Side-chain swaps in a minibinder against a fungal kinase domain protein

The target was a fungal-type protein kinase domain-containing protein from Agaricales.

Target sequence: MLFTFRRREVPWEVVDSKSVHPVPMYYEDEDIDIVTVAEADTCGTYVFDVKNWKRGNELRNAVLFAQKQLLKNVSNNGYNVLLLESWQLTVLRRGKHHRVEVRYNGRPARAVGKQPSRRPPPFIGVLGGDPQTA

Starting binder sequence: SRKELLDELLDVGNEVMDLIHKVRELGLPKSARKIANKAYRALHKFGEDGQDPKKMIKVLEKAKAELEEAIAAN

Backbone model:
């Protein structure tokens, strides 16, 4: 036991992070009929290994996927909207490999009647499609 | 750089959103809430293609100033 040795692994290095504060997803004057609001926020954490960092859409796609997945997950409990949304994104690098971690948060609720328009993640435009960001 | 510009856009966007929350939490008059709703609509354009980050920063800086003035007046 005392003499077991392992090769050192190169650790993941954080090379970028972004945080979006909670955003109400529906206008104050929007005609949406909320019949139930969850007692707590819910969150999901999603991890993506990126093989082609230079394509430029991987960050946007990761956050879009996280929103869609969280909505799908809360639908299992009868919810169909998120009233407040926020997300945190972390980019990690290990050599030439990149990993994206997204934590996505929202307050689940059930809307009835006319189905509300789905909205993209708040501030998604800050993840622009520039494939050559240093 | 473009990354620095988008980071600045995110920072001002978060500041504006925090001010919108403050206007709503304080229960300010309808005129202040109209300013907050205008800023809120501008913030949702971040997800739309074709937005110029420099123009968006200017729009959000103006919204920030309007919100700060509305809060100070009440």
């Amino acid at each position: 036991m005392l003499f077991t040795f392992r090769r050192r692994e190169v650790p993941w290095e954080v090379v970028d992070s972004k945080s979006v504060h909670p955003v109400p997803m529906y206008y104050e004057d929007e005609d949406i009929d909320i019949v139930t609001v969850a007692e707590a926020d819910t969150c999901g954490t999603y991890v993506f290994d990126v093989k082609n960092w230079k394509r430029g859409n991987e960050l946007r796609n990761a956050v879009l996927f996280a929103q869609k997945q969280l909505l799908k997950n809360v639908s299992n409990n009868g919810y169909n909207v998120l009233l407040l949304e926020s997300w945190q994104l972390t980019v990690l690098r290990r050599g030439k490999h990149h990993r994206v971690e997204v934590r996505y948060n929202g307050r689940p609720a059930r809307a009835v009647g006319k189905q509300p328009s789905r909205r993209p993640p708040p501030f998604i435009g800050v993840l622009g499609g520039d494939p050559q960001t240093a | 750089s473009r990354k620095e510009l988008l980071d600045e856009l995110l920072d001002v966007g978060n500041e504006v959103m925090d001010l919108i929350h403050k206007v709503r939490e304080l229960g300010l008059p309808k005129s202040a809430r109209k300013i907050a709703n205008k800023a809120y609509r501008a913030l949702h354009k971040f997800g739309e293609d074709g937005q110029d980050p420099k123009k968006m920063i200017k729009v959000l800086e103006k919204a920030k100033a309007e919100l700060e003035e509305a809060i100070a007046a009440n």

All structures and effects on binding described here were predicted by a model, not measured in a laboratory.

The first round applied Asp7Gln/Arg33Lys to the starting binder, and the predicted effect was neutral. On helix 1, Gln7 replaced a salt bridge to the target's Lys18 with a hydrogen bond and removed a negative charge from beside the target's Asp16. On helix 2, Lys33 failed to maintain the arginine's salt bridge to target Glu28. Neither bridge appeared essential, and the starting design remained the incumbent, the best so far and the basis for the next swap.

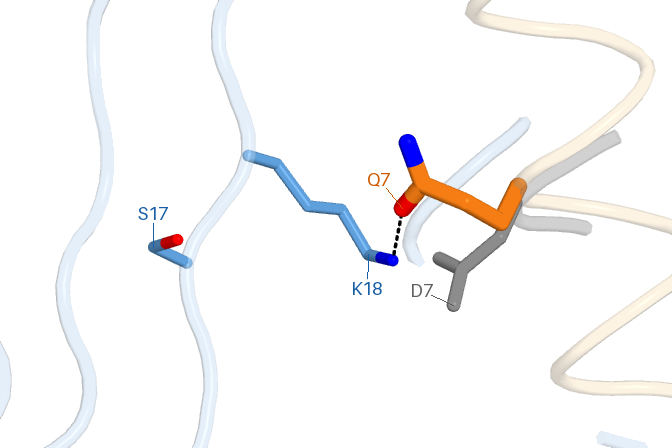
Asp7Gln is shown near target Ser17 and Lys18, with the old side chain in gray, the new one in orange and target residues in blue. In every panel, a dashed line is a polar contact in that particular model; the description keeps to bonds found in a majority of the models.

Asn37Thr, on helix 2, left the modelled interface about as good as before. The asparagine had hydrogen-bonded to target Glu28, whereas the shorter threonine only grazed Glu28 and Asp29. That bond seemed to contribute little, and the swap was not kept.

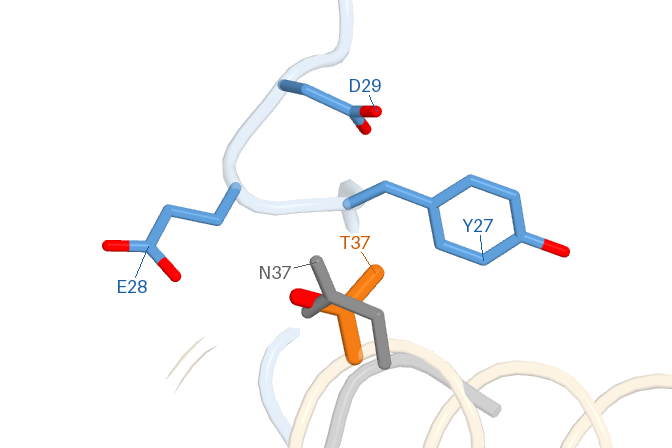
Asn37Thr is shown with target Tyr27, Glu28 and Asp29.

In the third round, Leu10Trp on helix 1 was computed to be strongly unfavorable. The leucine had nestled against target Lys18, Phe123 and Val126. With tryptophan, the binder could not be placed reliably, so the new contacts were unknown. The indole ring was plausibly too large for the space that leucine filled.

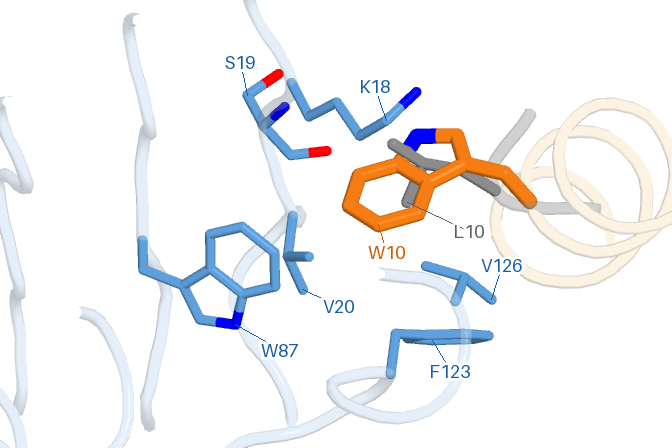
Leu10Trp is shown among target Lys18, Val20, Trp87, Phe123 and Val126.

Arg2Glu/Asn14Leu, both on helix 1, came out far behind in the prediction. Asn14 had hydrogen-bonded to the target backbone at Ser19 and His21. Leucine lay against target His21 and Phe123 but had no polar group to make those bonds, and the binder's Asp18 also lost its hydrogen bond to His21. Glu2, meanwhile, gave up the arginine's contact with target Asp130. Either swap could have contributed to the decline.

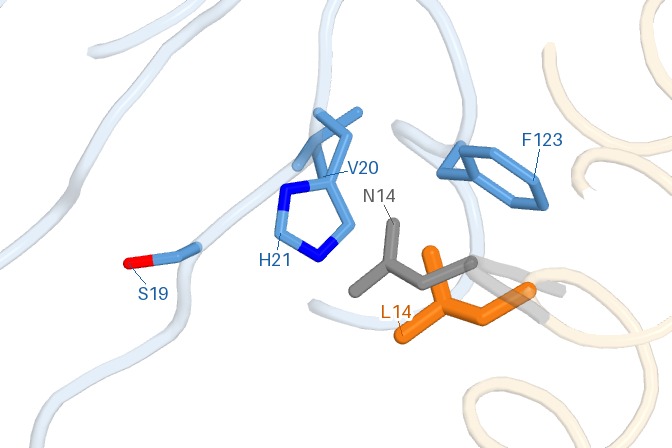
Asn14Leu is shown with target Ser19, Val20, His21 and Phe123.

With Asp18Tyr/Arg33His, the modelled interface deteriorated sharply. Asp18, on helix 1, had rested against target His21 and hydrogen-bonded to it, while tyrosine found no lasting partner. His33 merely brushed target Glu28, where arginine had formed a salt bridge. Because that bridge had been lost without evident cost in the first round, suspicion fell on position 18, although this swap was not tested alone.

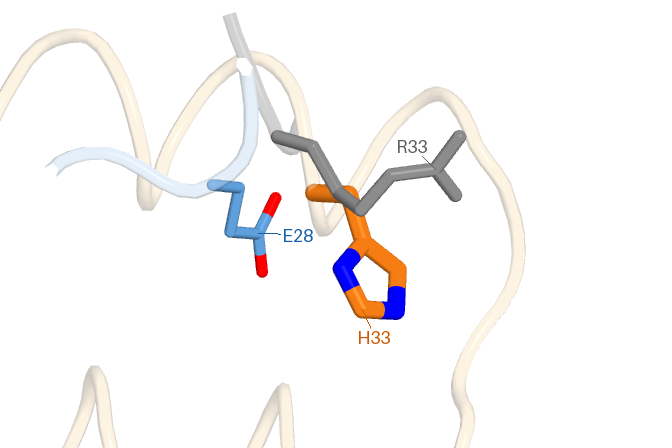
Arg33His is shown beside target Glu28.

The sixth round tested Asn14Tyr by itself, and it underperformed in silico by a wide margin. Hydrogen bonds to the backbone of target Ser19 and His21 persisted, and the binder's Ile20 and Asn37 even gained contacts with target Tyr27 and Asp29, respectively. However, Leu10 lost contact with target Lys18, and Asp18 again lost its bond to target His21. The large ring may have kept the local bonds only by displacing its neighbors.

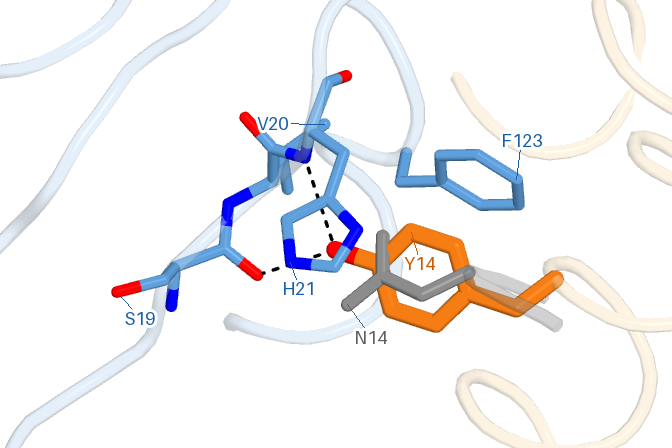
Asn14Tyr is shown with target Ser19, Val20, His21 and Phe123.

For Lys3His/Asn14Gln, the predicted effect was negative. His3, near the start of helix 1, dropped the lysine's salt bridge to target Asp16. Gln14 preserved the backbone bonds, added a hydrogen bond to target His21 and reached target Phe123, yet the bond between binder Asp18 and His21 disappeared once more. An amide longer by one methylene may have been enough to upset the arrangement, though the effect of His3 could not be separated.

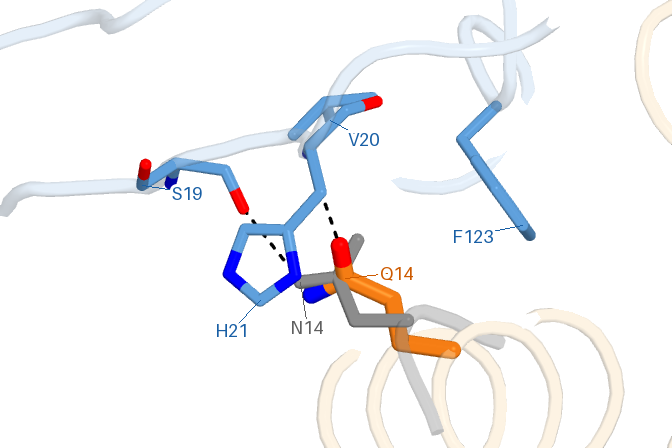
Asn14Gln is shown with target Ser19, Val20, His21 and Phe123.

Asn14Ile/Arg24Lys was computed to be highly unfavorable. No dependable model of the complex emerged, so contacts could not explain the result. Arg24, on helix 1, had only skimmed target Pro24 and Glu28, which made the replacement of the Asn14 amide by a branched hydrocarbon the likelier cause.

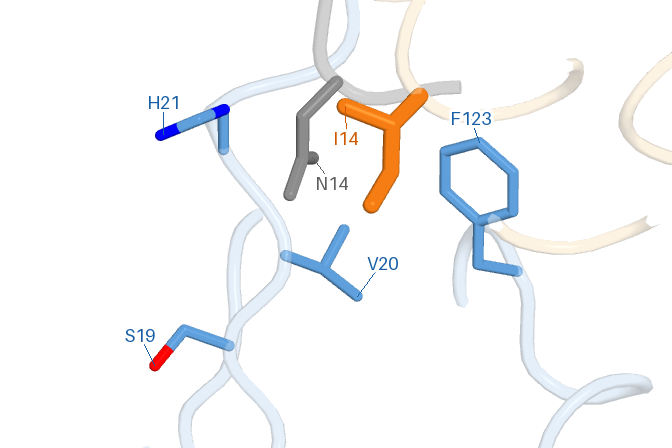
Asn14Ile is shown with target Ser19, Val20, His21 and Phe123.

In the ninth round, Leu6Trp on helix 1 came out far behind in the prediction. Tryptophan leaned on target Val126 just as leucine had, and the binder's Phe46 gained a contact with the same valine. Nothing in these contacts accounted for so large a decline. The starting design was still the incumbent.

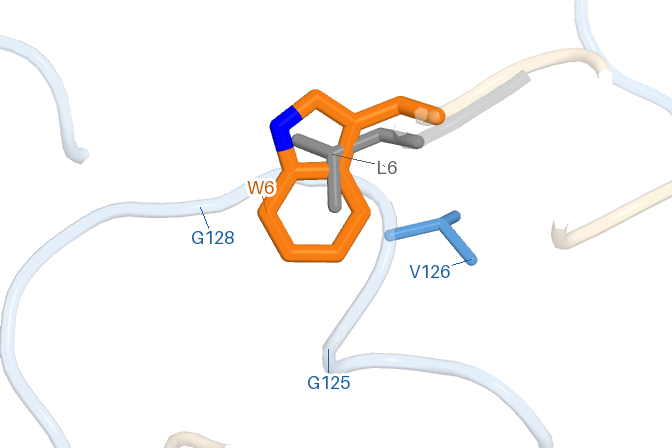
Leu6Trp is shown with target Gly125, Val126 and Gly128.

Leu6Trp/His21Arg outperformed the starting design in silico and became the incumbent. Arg21, on the binder's helix 1, retained the histidine's hydrogen bond to the backbone of target Pro22 and shifted its packing from Pro24 to Pro22. Trp6 lay against target Val126 and Gly129 and bonded to the Gly129 backbone, while binder Leu10 lost touch with Val126.

Since Leu6Trp alone had done poorly, the arginine made the difference in this pairing. Its long, flexible side chain may have reached the target backbone while letting the helix settle in a way that accommodated tryptophan. Whether Trp6 itself helped remained unknown, but both swaps were carried forward.

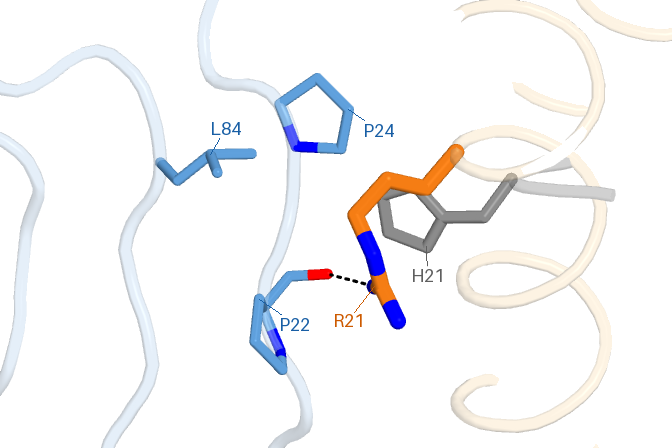
His21Arg is shown with target Pro22, Pro24 and Leu84.

With Asp11Glu/Met17Ala, both on helix 1, the modelled interface improved, and the pair was retained. Position 11 had no stable target contact before or after. Met17 had packed against target Val23 and Pro24, whereas alanine scarcely reached Pro22 and Val23. Elsewhere, Arg21 gained contact with target Leu84, and Tyr40 engaged target Tyr26 through packing and a backbone hydrogen bond. Arg24 and Asn37 lost contacts with target Glu28, and Asp7 no longer sat close to target Asp16. Removing bulk may have let the target loop sit more comfortably, although neither swap was isolated.

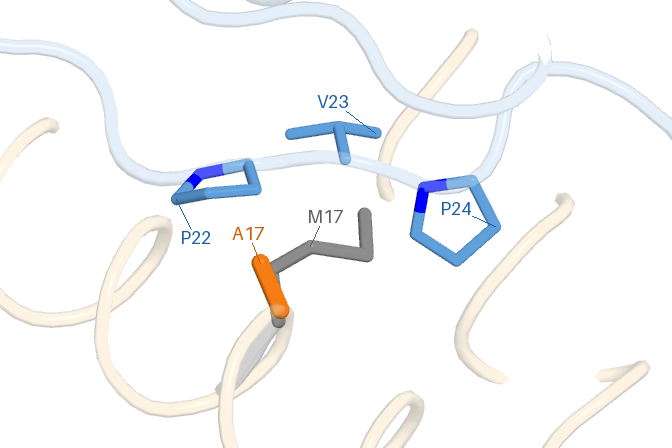
Met17Ala is shown with target Pro22, Val23 and Pro24.

In the twelfth round, Lys3Trp/Asn37Leu came out level with the incumbent in the prediction and was not adopted. Trp3 forfeited the salt bridge to target Asp16 and made only glancing contact with Gly129. Leu37 exchanged a hydrogen bond to target Asp29 for packing and a backbone hydrogen bond with Tyr27. That target tyrosine also gained contacts with binder Arg24 and Arg33 while losing Arg41, so gains and losses may have cancelled.

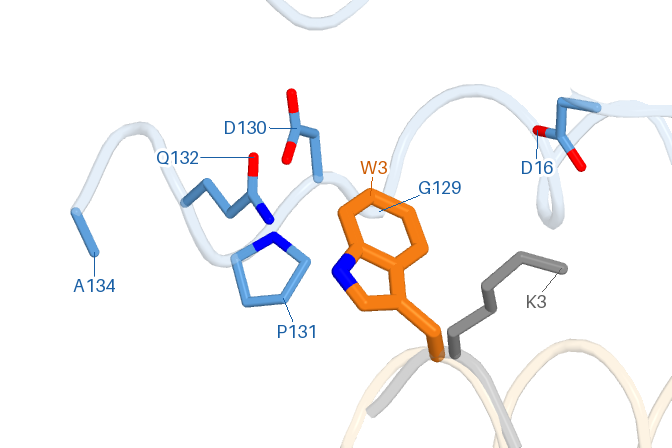
Lys3Trp is shown with target Asp16, Gly129, Asp130 and nearby residues.

Trp6Thr/Ala17Leu underperformed the incumbent in silico. Tryptophan had covered target Gly125 and Val126, while the small threonine hardly reached the valine. Leu17 gained packing against target Val23 and Phe123, but Arg21 lost target Leu84 and His44 lost its hydrogen bond to the backbone of target Pro24. This fitted the idea that bulk at position 17 cost contacts elsewhere, though the thinner packing at position 6 could also have been responsible.

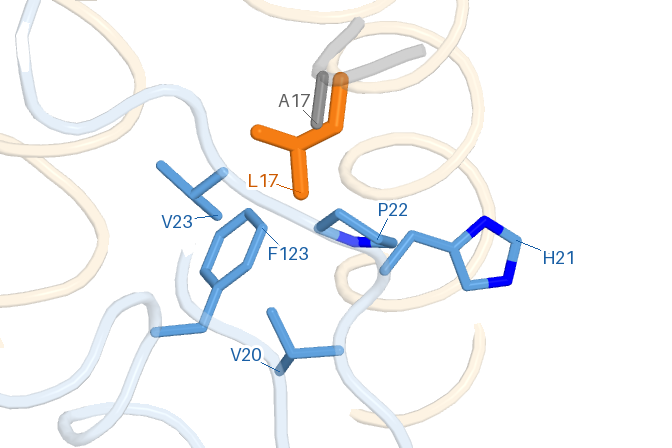
Ala17Leu is shown with target Val20, His21, Pro22, Val23 and Phe123.

Asp7Glu/Arg41Tyr was computed to be neutral, and the incumbent stood. Glu7 did not sustain the salt bridge to target Lys18, and the bridge from Lys3 to target Asp16 lapsed too. On helix 2, Arg41 had lain against target Tyr27 and paired with Asp29; tyrosine only brushed target Arg119, against which binder Tyr40 now packed. These charge pairs appeared dispensable, as salt bridges often are when water competes for them.

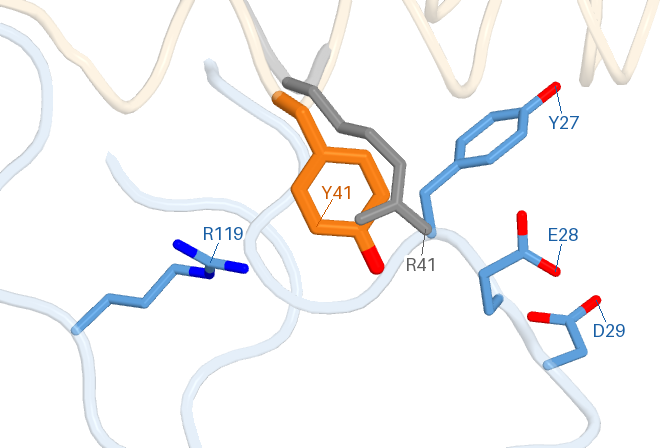
Arg41Tyr is shown with target Tyr27, Glu28, Asp29 and Arg119.

The fifteenth round, Trp6Gln/Arg41Ile, made no appreciable difference to the prediction and was set aside. Gln6 stayed against target Val126 and hydrogen-bonded to its backbone, while binder Phe46 gained a backbone-to-backbone bond with target Gly125. Ile41 kept the packing on target Tyr27 without the salt bridge to Asp29. An aromatic ring at position 6 thus seemed unnecessary in this setting.

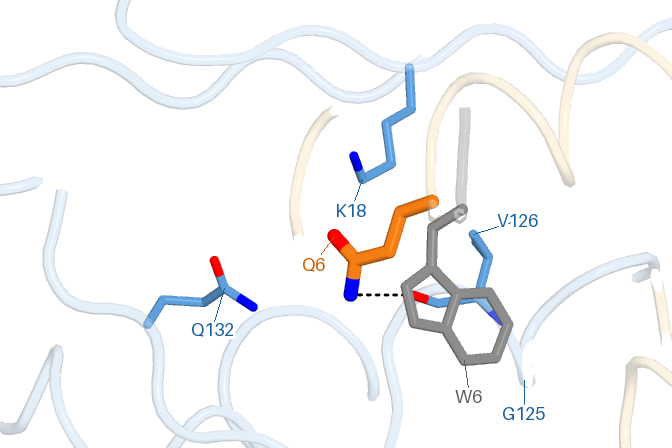
Trp6Gln is shown with target Lys18, Gly125, Val126 and Gln132.

Tyr40Leu, on helix 2, came out ahead in the prediction and gave a new incumbent. Tyrosine had spread across the target loop from Pro24 to Tyr27, hydrogen-bonding to the backbone of Met25 and Tyr26 and to Arg119. Leucine kept only the packing against Pro24 and Tyr27, and binder Asn37 gained a bond to the backbone of target Glu28. The gain belonged to this single swap despite the contacts it gave up. A compact nonpolar side chain may have fitted the proline and tyrosine rings better, with no hydroxyl to strip of water.

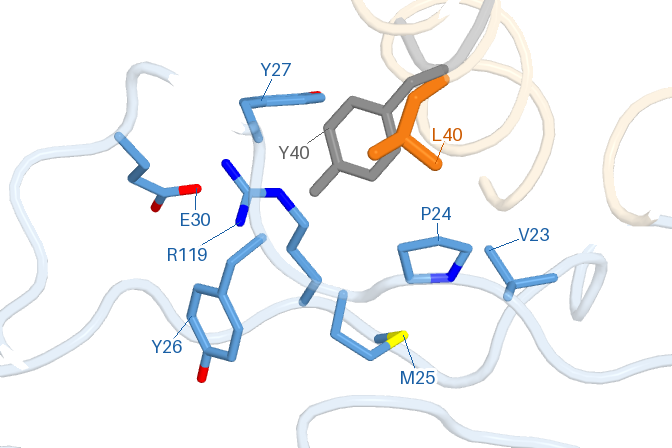
Tyr40Leu is shown with target Pro24, Met25, Tyr26, Tyr27 and Arg119.

For Asn37Arg/Asp49Glu, the predicted effect was negligible, and neither swap was kept. Arg37 stayed against target Tyr27 and replaced hydrogen bonds to Glu28 and Asp29 with a salt bridge to Asp29. Binder Arg41 lost its own bridge to that aspartate, suggesting that one arginine had simply displaced the other. Position 49, in a binder loop, made no lasting target contact with either side chain.

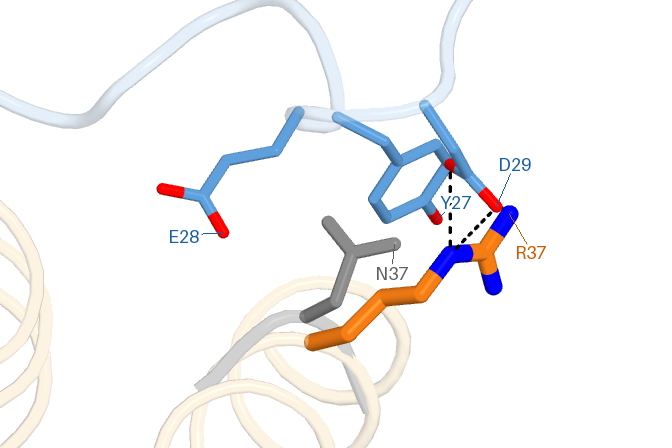
Asn37Arg is shown with target Tyr27, Glu28 and Asp29.

The best design overall carried Leu6Trp/Asp11Glu/Met17Ala/His21Arg/Tyr40Leu. It came out far ahead of the start in the prediction, and its interface was modelled with confidence.

Final binder sequence: SRKELWDELLEVGNEVADLIRKVRELGLPKSARKIANKALRALHKFGEDGQDPKKMIKVLEKAKAELEEAIAAN

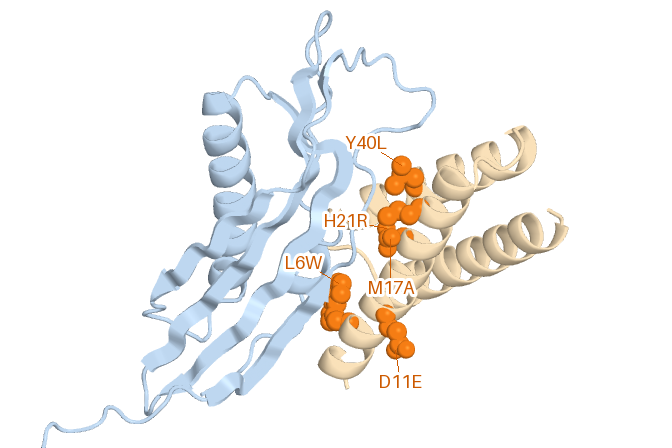
The whole final complex is shown with the target in pale blue, the binder in pale orange and the side chains that differ from the start as orange spheres.

The predictions favored a binder that met target Ser19 and His21 with short polar side chains, Asn14 for the backbone and Asp18 for the histidine. Every variant that altered either fell behind. Nonpolar packing flanked this pair, with Leu10 and Leu43 against target Phe123 and Leu40 against target Pro24 and Tyr27. Along the target's Pro22 to Pro24 stretch, the favored designs combined a long arginine at position 21 with a small alanine at 17. Position 6 accepted tryptophan or glutamine against target Val126 in designs that carried Arg21.

The salt bridges from binder positions 3, 7, 33 and 41 could be given up at little computed cost in the combinations tried, and position 37 tolerated varied chemistry. The predictions argued against replacing Asn14 or Asp18, against tryptophan at position 10 or at position 6 without Arg21, against tyrosine in place of Leu40 and, less certainly, against bulk at position 17.